Engineer: The target is segment polarity protein dishevelled homolog DVL-1.

Target sequence: GPLGSDHSLNIVTVTLNMERHHFLGISIVGQSNDRGDGGIYIGSIMKGGAVAADGRIEPGDMLLQVNDVNFENMSNDDAVRVLREIVSQTGPISLTVAKATD

Starting binder: EEEEEEEEEEERERRRRRRLLRAFLRLLGKLDMPPEEFIRFIEYIIRALGLSDMRVDVIDEPQ

Backbone model:
């Protein structure tokens, strides 16, 4: 592949305690093609949410995994559905992203 | 070398446009703009870059 591929260059996993913040507070940007090869990216991050409070995830980061679910080959529709399901459950949420700043 | 070259060029251009989108997301994120304006700018940039199969979805927001 070309140099500057986004996978594995700067991977950060953040575990969010949902007890102090009652919502995740993000939008995502992704492709709806059936192969899911364009990636899922963090869009806006909303003040007061768990992601904003942690501060390590930024708009433009690529979302690779949430808890035990890998997002790298997932369609945007499936990613939205799974994310909404995860946030409806109790417990910590782990987000693994590839940072865009590198 | 052969002429899947045009297909490879188009794919390379799409990757470049996605990298531009990510860069714009980072820049917009620094501007402290309201989330709904941020989303509108993302949607505008997606169209301007010809990434018509990309979308923005809000996952979990207050209220």
């Amino acid at each position: 592949g070309p140099l500057g591929s986004d996978h594995s260059l700067n991977i950060v996993t953040v575990t969010l305690n949902m007890e102090r913040h009652h919502f995740l507070g993000i939008s995502i940007v992704g492709q709806s093609n059936d192969r899911g090869d364009g990636g899922i990216y963090i869009g806006s991050i909303m003040k007061g949410g768990a992601v904003a409070a942690d501060g390590r995830i930024e708009p433009g980061d690529m979302l690779l995994q949430v808890n035990d679910v890998n997002f790298e080959n997932m369609s945007n529709d499936d990613a939205v559905r799974v994310l909404r399901e995860i946030v409806s459950q109790t417990g910590p949420i782990s987000l693994t992203v590839a940072k865009a700043t590198d | 070398e052969e002429e899947e070259e045009e297909e490879e060029e188009e794919e390379r251009e799409r990757r470049r446009r996605r990298r531009l989108l990510r860069a714009f997301l980072r820049l917009l994120g620094k501007l402290d703009m309201p989330p709904e304006e941020f989303i509108r700018f993302i949607e505008y940039i997606i169209r301007a870059l010809g990434l018509s199969d990309m979308r923005v979805d809000v996952i979990d927001e207050p209220q």

Analyst: However plausible they seem, all structures and binding effects here are computed, not measured.

Engineer: What does F38K+R55K do to the starting binder?

Analyst: It is predicted to strengthen binding and becomes the running best. On the binder's strand, Lys55 keeps arginine's backbone hydrogen bond to target Gly30 and salt bridge to Asp77, and also rests against Ser32 and Asn76. In the second helix, Lys38 gives up most of phenylalanine's packing on target Gly43, Ser44 and Pro59. The closer fit at 55 may help, but neither mutation is isolated.

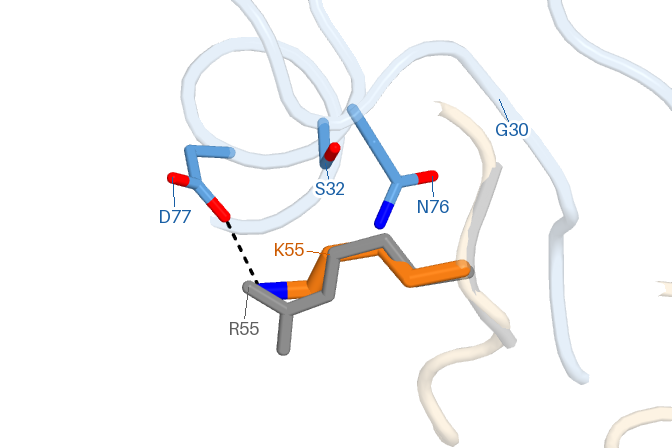
R55K beside target Gly30, Ser32, Asn76 and Asp77, with the old side chain gray, the new one orange and target residues blue. Here and below, any dashes link polar atoms that lie close in one sampled model; the description keeps to bonds found in a majority of the models.

Engineer: And I42Y+M54F+K55R on top of that?

Analyst: Predicted affinity decreases sharply. Arg55 loses the packing on target Ser32 and Asn76, and Phe54 exchanges methionine's contact with target Tyr41 for Gln31. Tyr42 gains a hydrogen bond to the backbone of target Gly43, apparently too little to compensate.

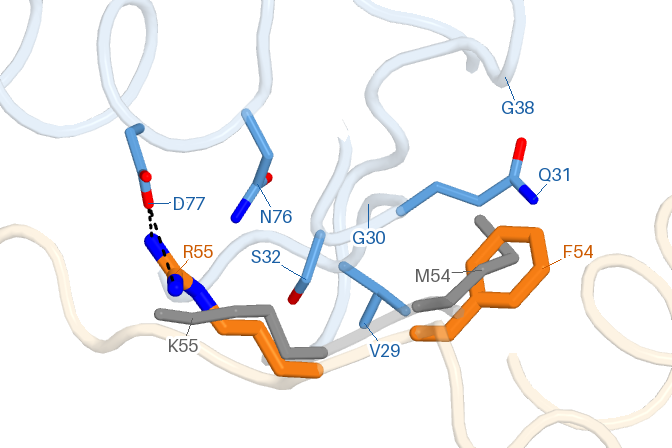
K55R and M54F near target Val29, Gly30, Gln31 and Asp77.

Engineer: How about R22A+K55V+E61L?

Analyst: Predicted binding is about the same, so the running best stays. Ala22, in the first helix, loses arginine's hydrogen bond to target Gly60. Val55 drops the salt bridge but keeps its backbone bond and packing, while Leu61 settles against target Met46. Either the lost polar contacts are dispensable or new contacts offset them.

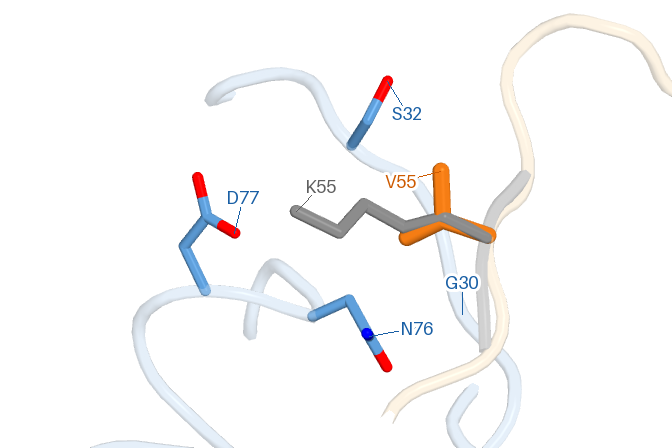
K55V beside target Gly30, Ser32, Asn76 and Asp77.

Engineer: What happens with K55F+P62L?

Analyst: The design is much less likely to bind, by the model. Phe55 spreads onto target Gln31 and Val80 but cannot pair with Asp77, and binder Met54 loses target Tyr41. Leu62 touches target Phe23 as proline did. Since the previous round tolerated losing the salt bridge, the ring's bulk or the loss of proline's rigidity seems a likelier cause.

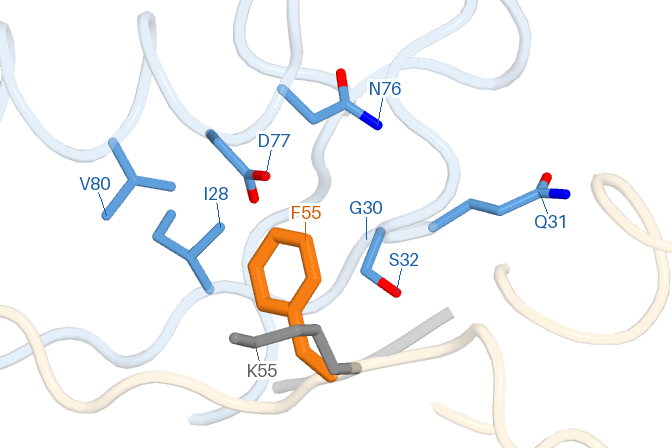
K55F among target Gln31, Ser32, Asn76, Asp77 and Val80.

Engineer: What about R18K+L25P+E61Y?

Analyst: It underperforms badly in silico. Lys18 loses arginine's contact with target Gly38, and Pro25 leaves target Pro59 and Gly60, which leucine covered. Proline lacks the backbone hydrogen a helix needs, so it may distort the first helix, outweighing Tyr61's new packing on target Phe23 and Met46.

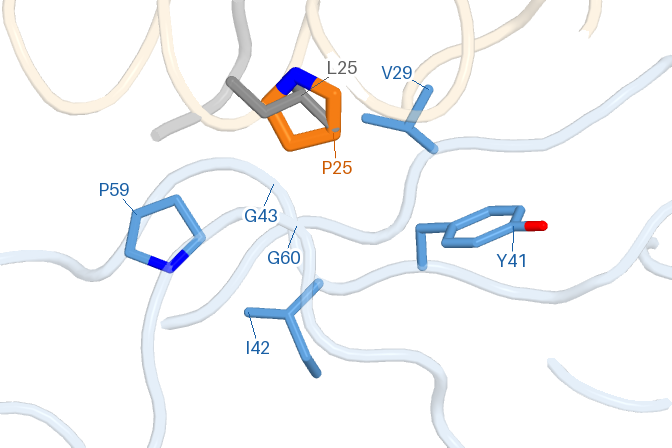
L25P near target Val29, Gly43, Pro59 and Gly60.

Engineer: How does K55N+E61D compare?

Analyst: Predicted affinity is essentially unchanged, and neither mutation is kept. Asn55 retains only the backbone bond to target Gly30, while Asp61, like glutamate, just grazes target Phe23 and Met46. This suggests that backbone pairing matters more at 55 than the salt bridge.

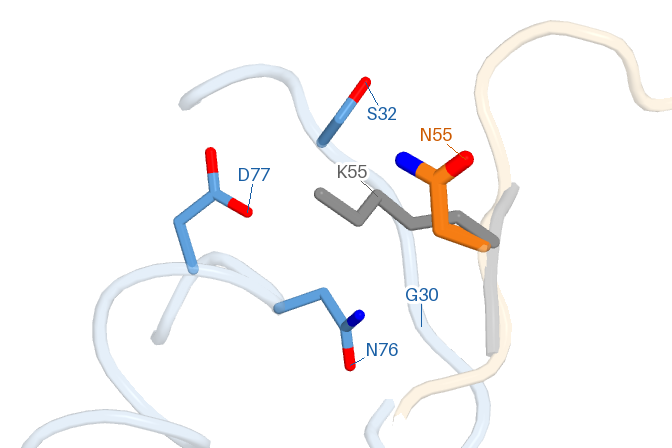
K55N beside target Gly30, Ser32, Asn76 and Asp77.

Engineer: What comes of I59W+P62I?

Analyst: The pair is predicted to weaken binding greatly. Binder Ile59 sits in a hydrophobic pocket of target Ile26, Ile28, Val80 and Leu83. Tryptophan loses Ile28 and reaches toward Leu24, Arg84 and Val87, suggesting it is too large to seat as deeply. Ile62 also moves from target Phe23 to Met46.

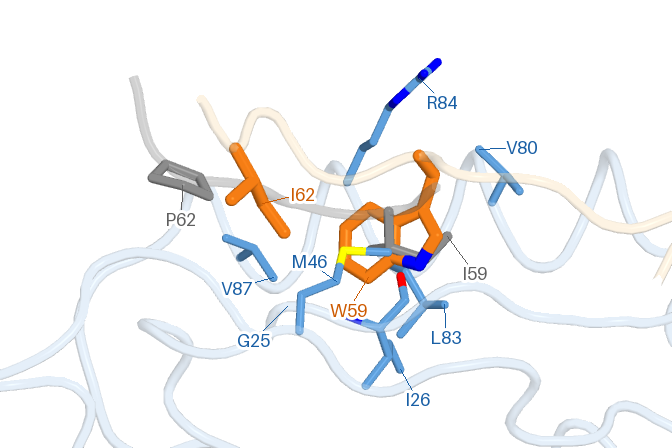
I59W and P62I with target Ile26, Met46, Val80, Leu83, Arg84 and Val87.

Engineer: And L21Q+D32S+I59V?

Analyst: It is expected to be a far weaker binder, and the model cannot place it reliably, so its new contacts are unknown. Binder Leu21 and Asp32 only brushed target Val29 and Lys47, while Ile59 occupied the pocket. A polar residue at 21 might unsettle the binder's fold, but that is conjecture.

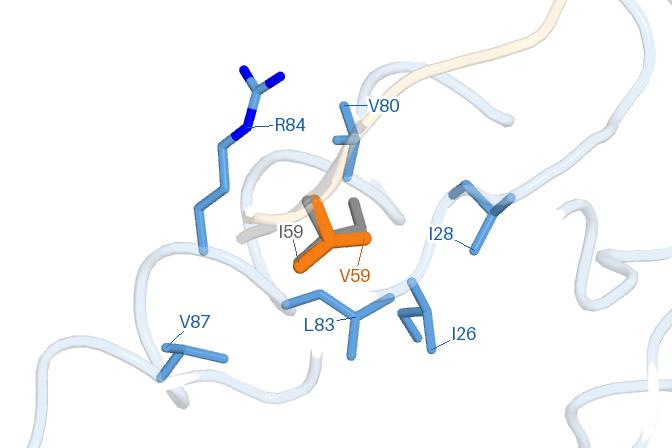
I59V with target Ile26, Ile28, Val80 and Leu83.

Engineer: What does R26E+I39T give?

Analyst: A large decrease in predicted affinity. Glu26 loosens arginine's packing on target Ala100 and brings negative charge toward the target's acidic Asp102. Thr39 loses isoleucine's faint contact with target Ser27 and Ser44. These small contact changes hardly explain the drop, though charge or helix stability might.

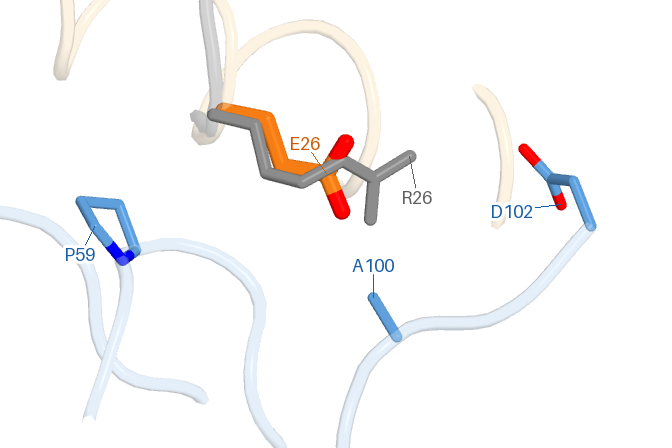
R26E near target Pro59, Ala100 and Asp102.

Engineer: How does K55Y+D60P fare?

Analyst: By the model, binding becomes far less likely. Tyr55 replaces the salt bridge with hydrogen bonds to target Asp77. In the binder's tail, Pro60 loses aspartate's bonds to the backbone of target Leu24 and Gly25 and touches Arg84 instead. Proline cannot donate a backbone hydrogen bond, which plausibly frees the tail, though the ring at 55 may contribute.

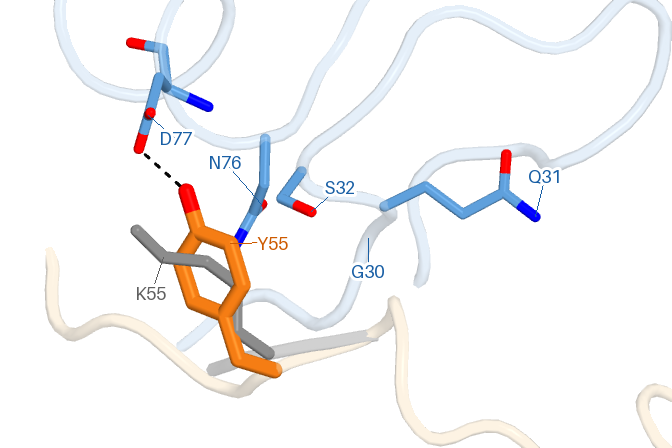
K55Y beside target Gly30, Ser32, Asn76 and Asp77.

Engineer: What about D53E+D60Y?

Analyst: This is predicted to weaken binding. Glu53, just before the binder's strand, keeps the backbone bonds to target Ser32 but loses the hydrogen bond to Gln31. Tyr60 packs on target Phe23 and Met46 without aspartate's bonds to Leu24 and Gly25. Both sites may need a short polar side chain.

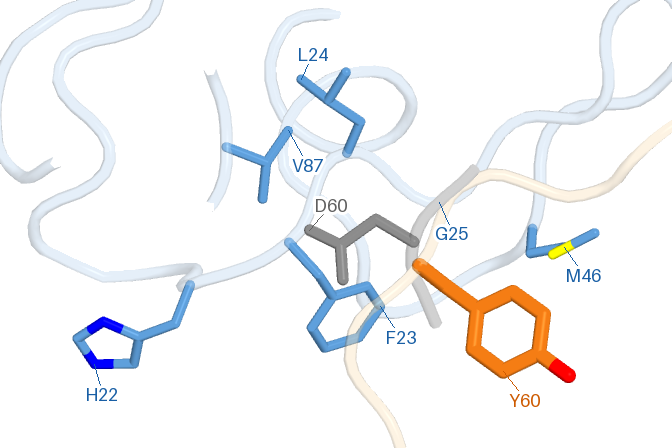
D60Y near target Phe23, Leu24, Gly25 and Met46.

Engineer: And M54L+I59Y?

Analyst: Predicted affinity decreases steeply. Tyr59 still touches target Val80 and Leu83 but loses Ile26 and Ile28, including the backbone bond to Ile26. As with tryptophan, the ring appears to fit the pocket poorly. Leu54 also trades target Tyr41 for Gln31, as phenylalanine did.

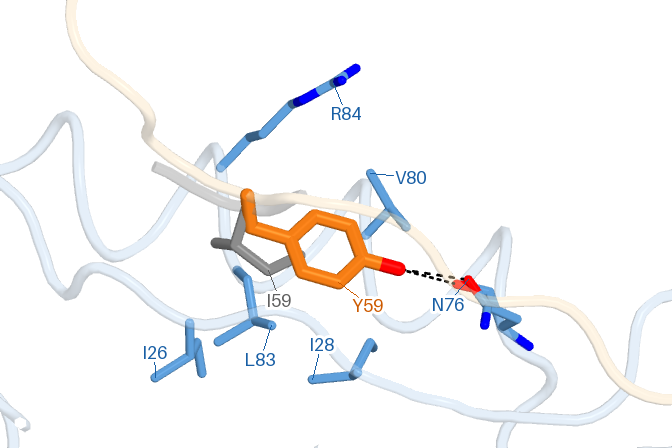
I59Y with target Ile26, Ile28, Val80 and Leu83.

Engineer: What is the effect of D57T+I59V+E61G?

Analyst: It outperforms the running best in silico and replaces it. Binder Asp57 lay close to target Asp77, a like charge. Threonine removes that repulsion while keeping the hydrogen bonds to target Ile28 and Asn76 and the packing on Val80. Val59 stays in the pocket, losing Val80 but adding a backbone bond to target Arg84, so valine alone probably does not explain the L21Q+D32S+I59V result. Gly61 gives up little. Charge relief is a plausible cause, though not isolated.

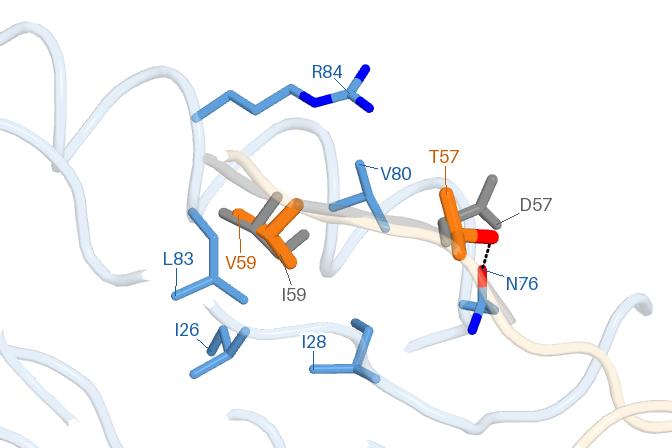
I59V and D57T with target Ile26, Ile28, Asn76, Val80, Leu83 and Arg84.

Engineer: From there, what does R22D+D60Y do?

Analyst: It is expected to be a much weaker binder. Asp22 still touches target Tyr41 but loses arginine's bonds to the backbone of Gly60 and Ala98. Tyr60 again packs on target Phe23 and Met46 in place of aspartate's side-chain bonds. Binder Val59 also loses its packing on target Ile26 and Ile28, suggesting that the tail shifts.

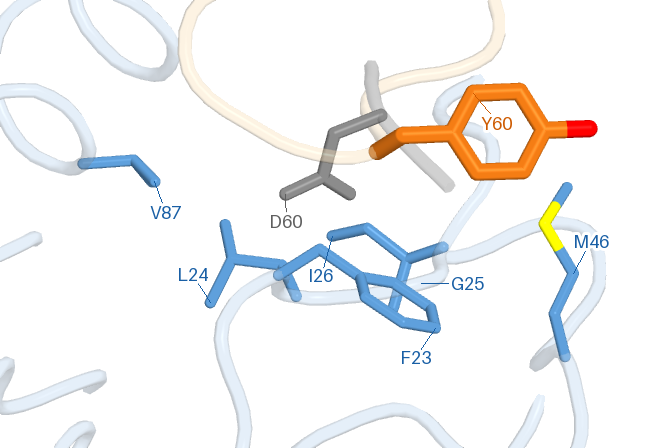
D60Y beside target Phe23, Leu24, Gly25 and Met46.

Engineer: How about V56F+V59I?

Analyst: The design underperforms by a wide margin in silico. Ile59 regains target Val80, and earlier running bests carried it, so suspicion falls on Phe56. Valine touched only target Val29, whereas the ring extends to Ser27 and Gly43. It may push the second helix aside, since binder Pro35 and Ile42 lose their target contacts.

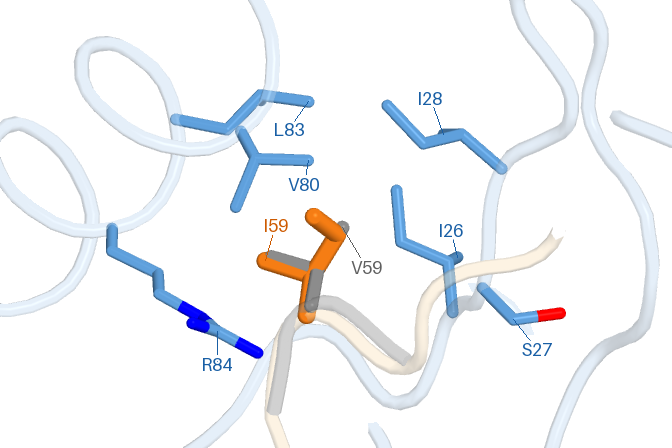
V59I among target Ile26, Ile28, Val80, Leu83 and Arg84.

Engineer: And V56F+T57N+P62I?

Analyst: Those are predicted to weaken binding severely. Asn57 preserves threonine's contacts, and Ile62 leaves target Phe23 for Met46. Phe56 again reaches target Ser27 while binder Pro35 loses Met46. The repetition supports crowding at 56, although replacing Pro62 could also hurt.

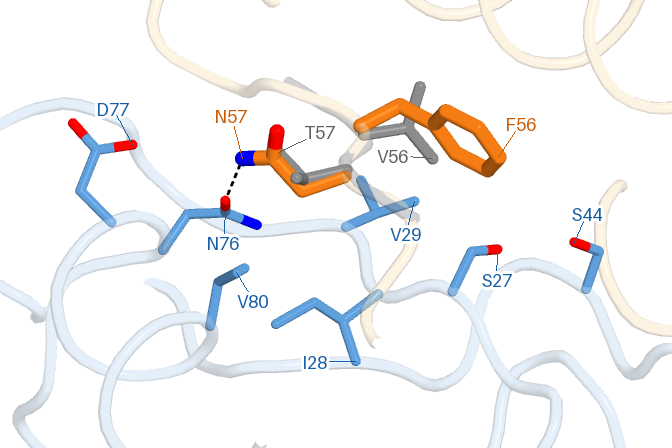
T57N and V56F near target Ser27, Ile28, Val29, Asn76 and Val80.

Engineer: What happens with R18Y+R22Y+K55S?

Analyst: Binding is less likely, by the model. Tyr18 leaves target Gly38 and Tyr41 and only skims Gln31. Tyr22 hydrogen-bonds to target Tyr41 but loses the backbone bonds to Gly60 and Ala98. Ser55 keeps the Gly30 pairing without the salt bridge. As asparagine was tolerated at 55, the helix mutations seem likelier causes.

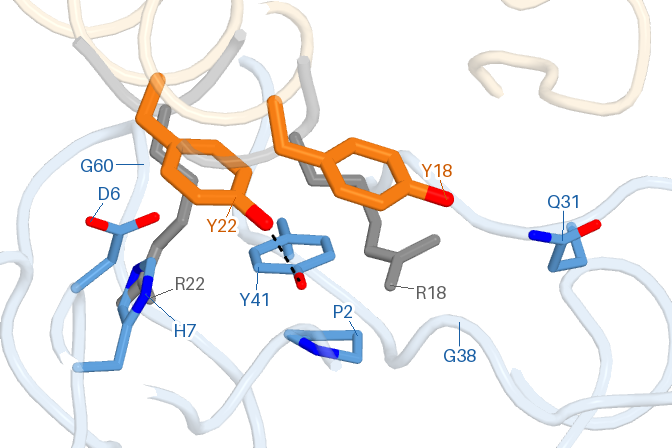
R22Y and R18Y near target Gln31, Gly38, Tyr41 and Gly60.

Engineer: What does E11R+R18I do?

Analyst: Predicted affinity increases, and this becomes the running best. Ile18 drops target Gly38 but keeps Tyr41, whose ring suits a hydrophobic neighbor, and binder Met54 adds target Gln31. Position 11 has no lasting target contact before or after. Arginine there might complement the target's acidic Asp37 from a distance, but the contacts don't settle which mutation helps.

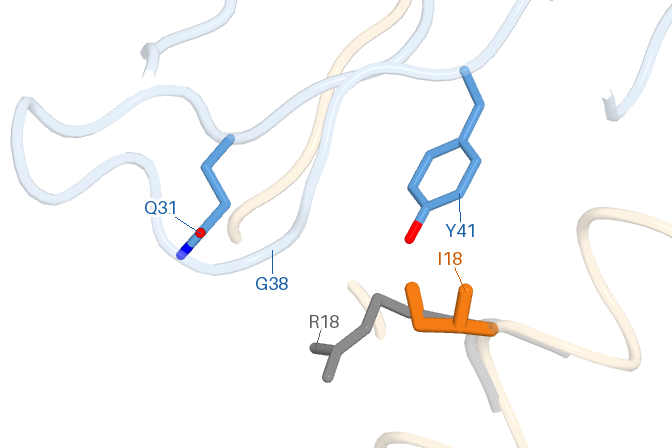
R18I beside target Gln31, Gly38 and Tyr41.

Engineer: Which design is best overall?

Analyst: That one, carrying E11R+R18I+F38K+R55K+D57T+I59V+E61G. It is expected to be a far stronger binder than the start, with a confidently modelled interface.

Final sequence: EEEEEEEEEERRERRRRIRLLRAFLRLLGKLDMPPEEKIRFIEYIIRALGLSDMKVTVVDGPQ

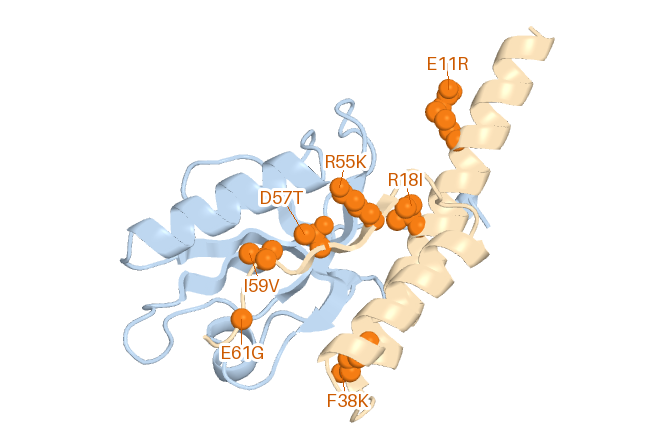
The whole final complex, with the target pale blue, the binder pale orange and side chains that differ from the start as orange spheres.

Engineer: So what does this target want from a binder?

Analyst: The predictions favor a strand and tail, binder positions 53 to 60, whose backbone pairs with target Ser32, Gly30, Ile28 and Ile26. Position 59 suits valine or isoleucine in the hydrophobic pocket, 56 a compact valine, and 57 an uncharged threonine near target Asp77. Aspartates at 53 and 60 supply hydrogen bonds, while Met54 reaches target Tyr41 and Pro62 rests on Phe23. Lysine suits 55, though valine and asparagine appear tolerated. On the first helix, the model favors Ile18 against target Tyr41, Leu25 on Pro59 and Gly60, and arginines at 22 and 26 that reach the target's backbone.

The predictions argue against aromatic rings at 54 to 56, 59 and 60, proline at 25 or 60, and acids at 22, 26 or 57. Every mutation came with others, so these preferences remain inferences.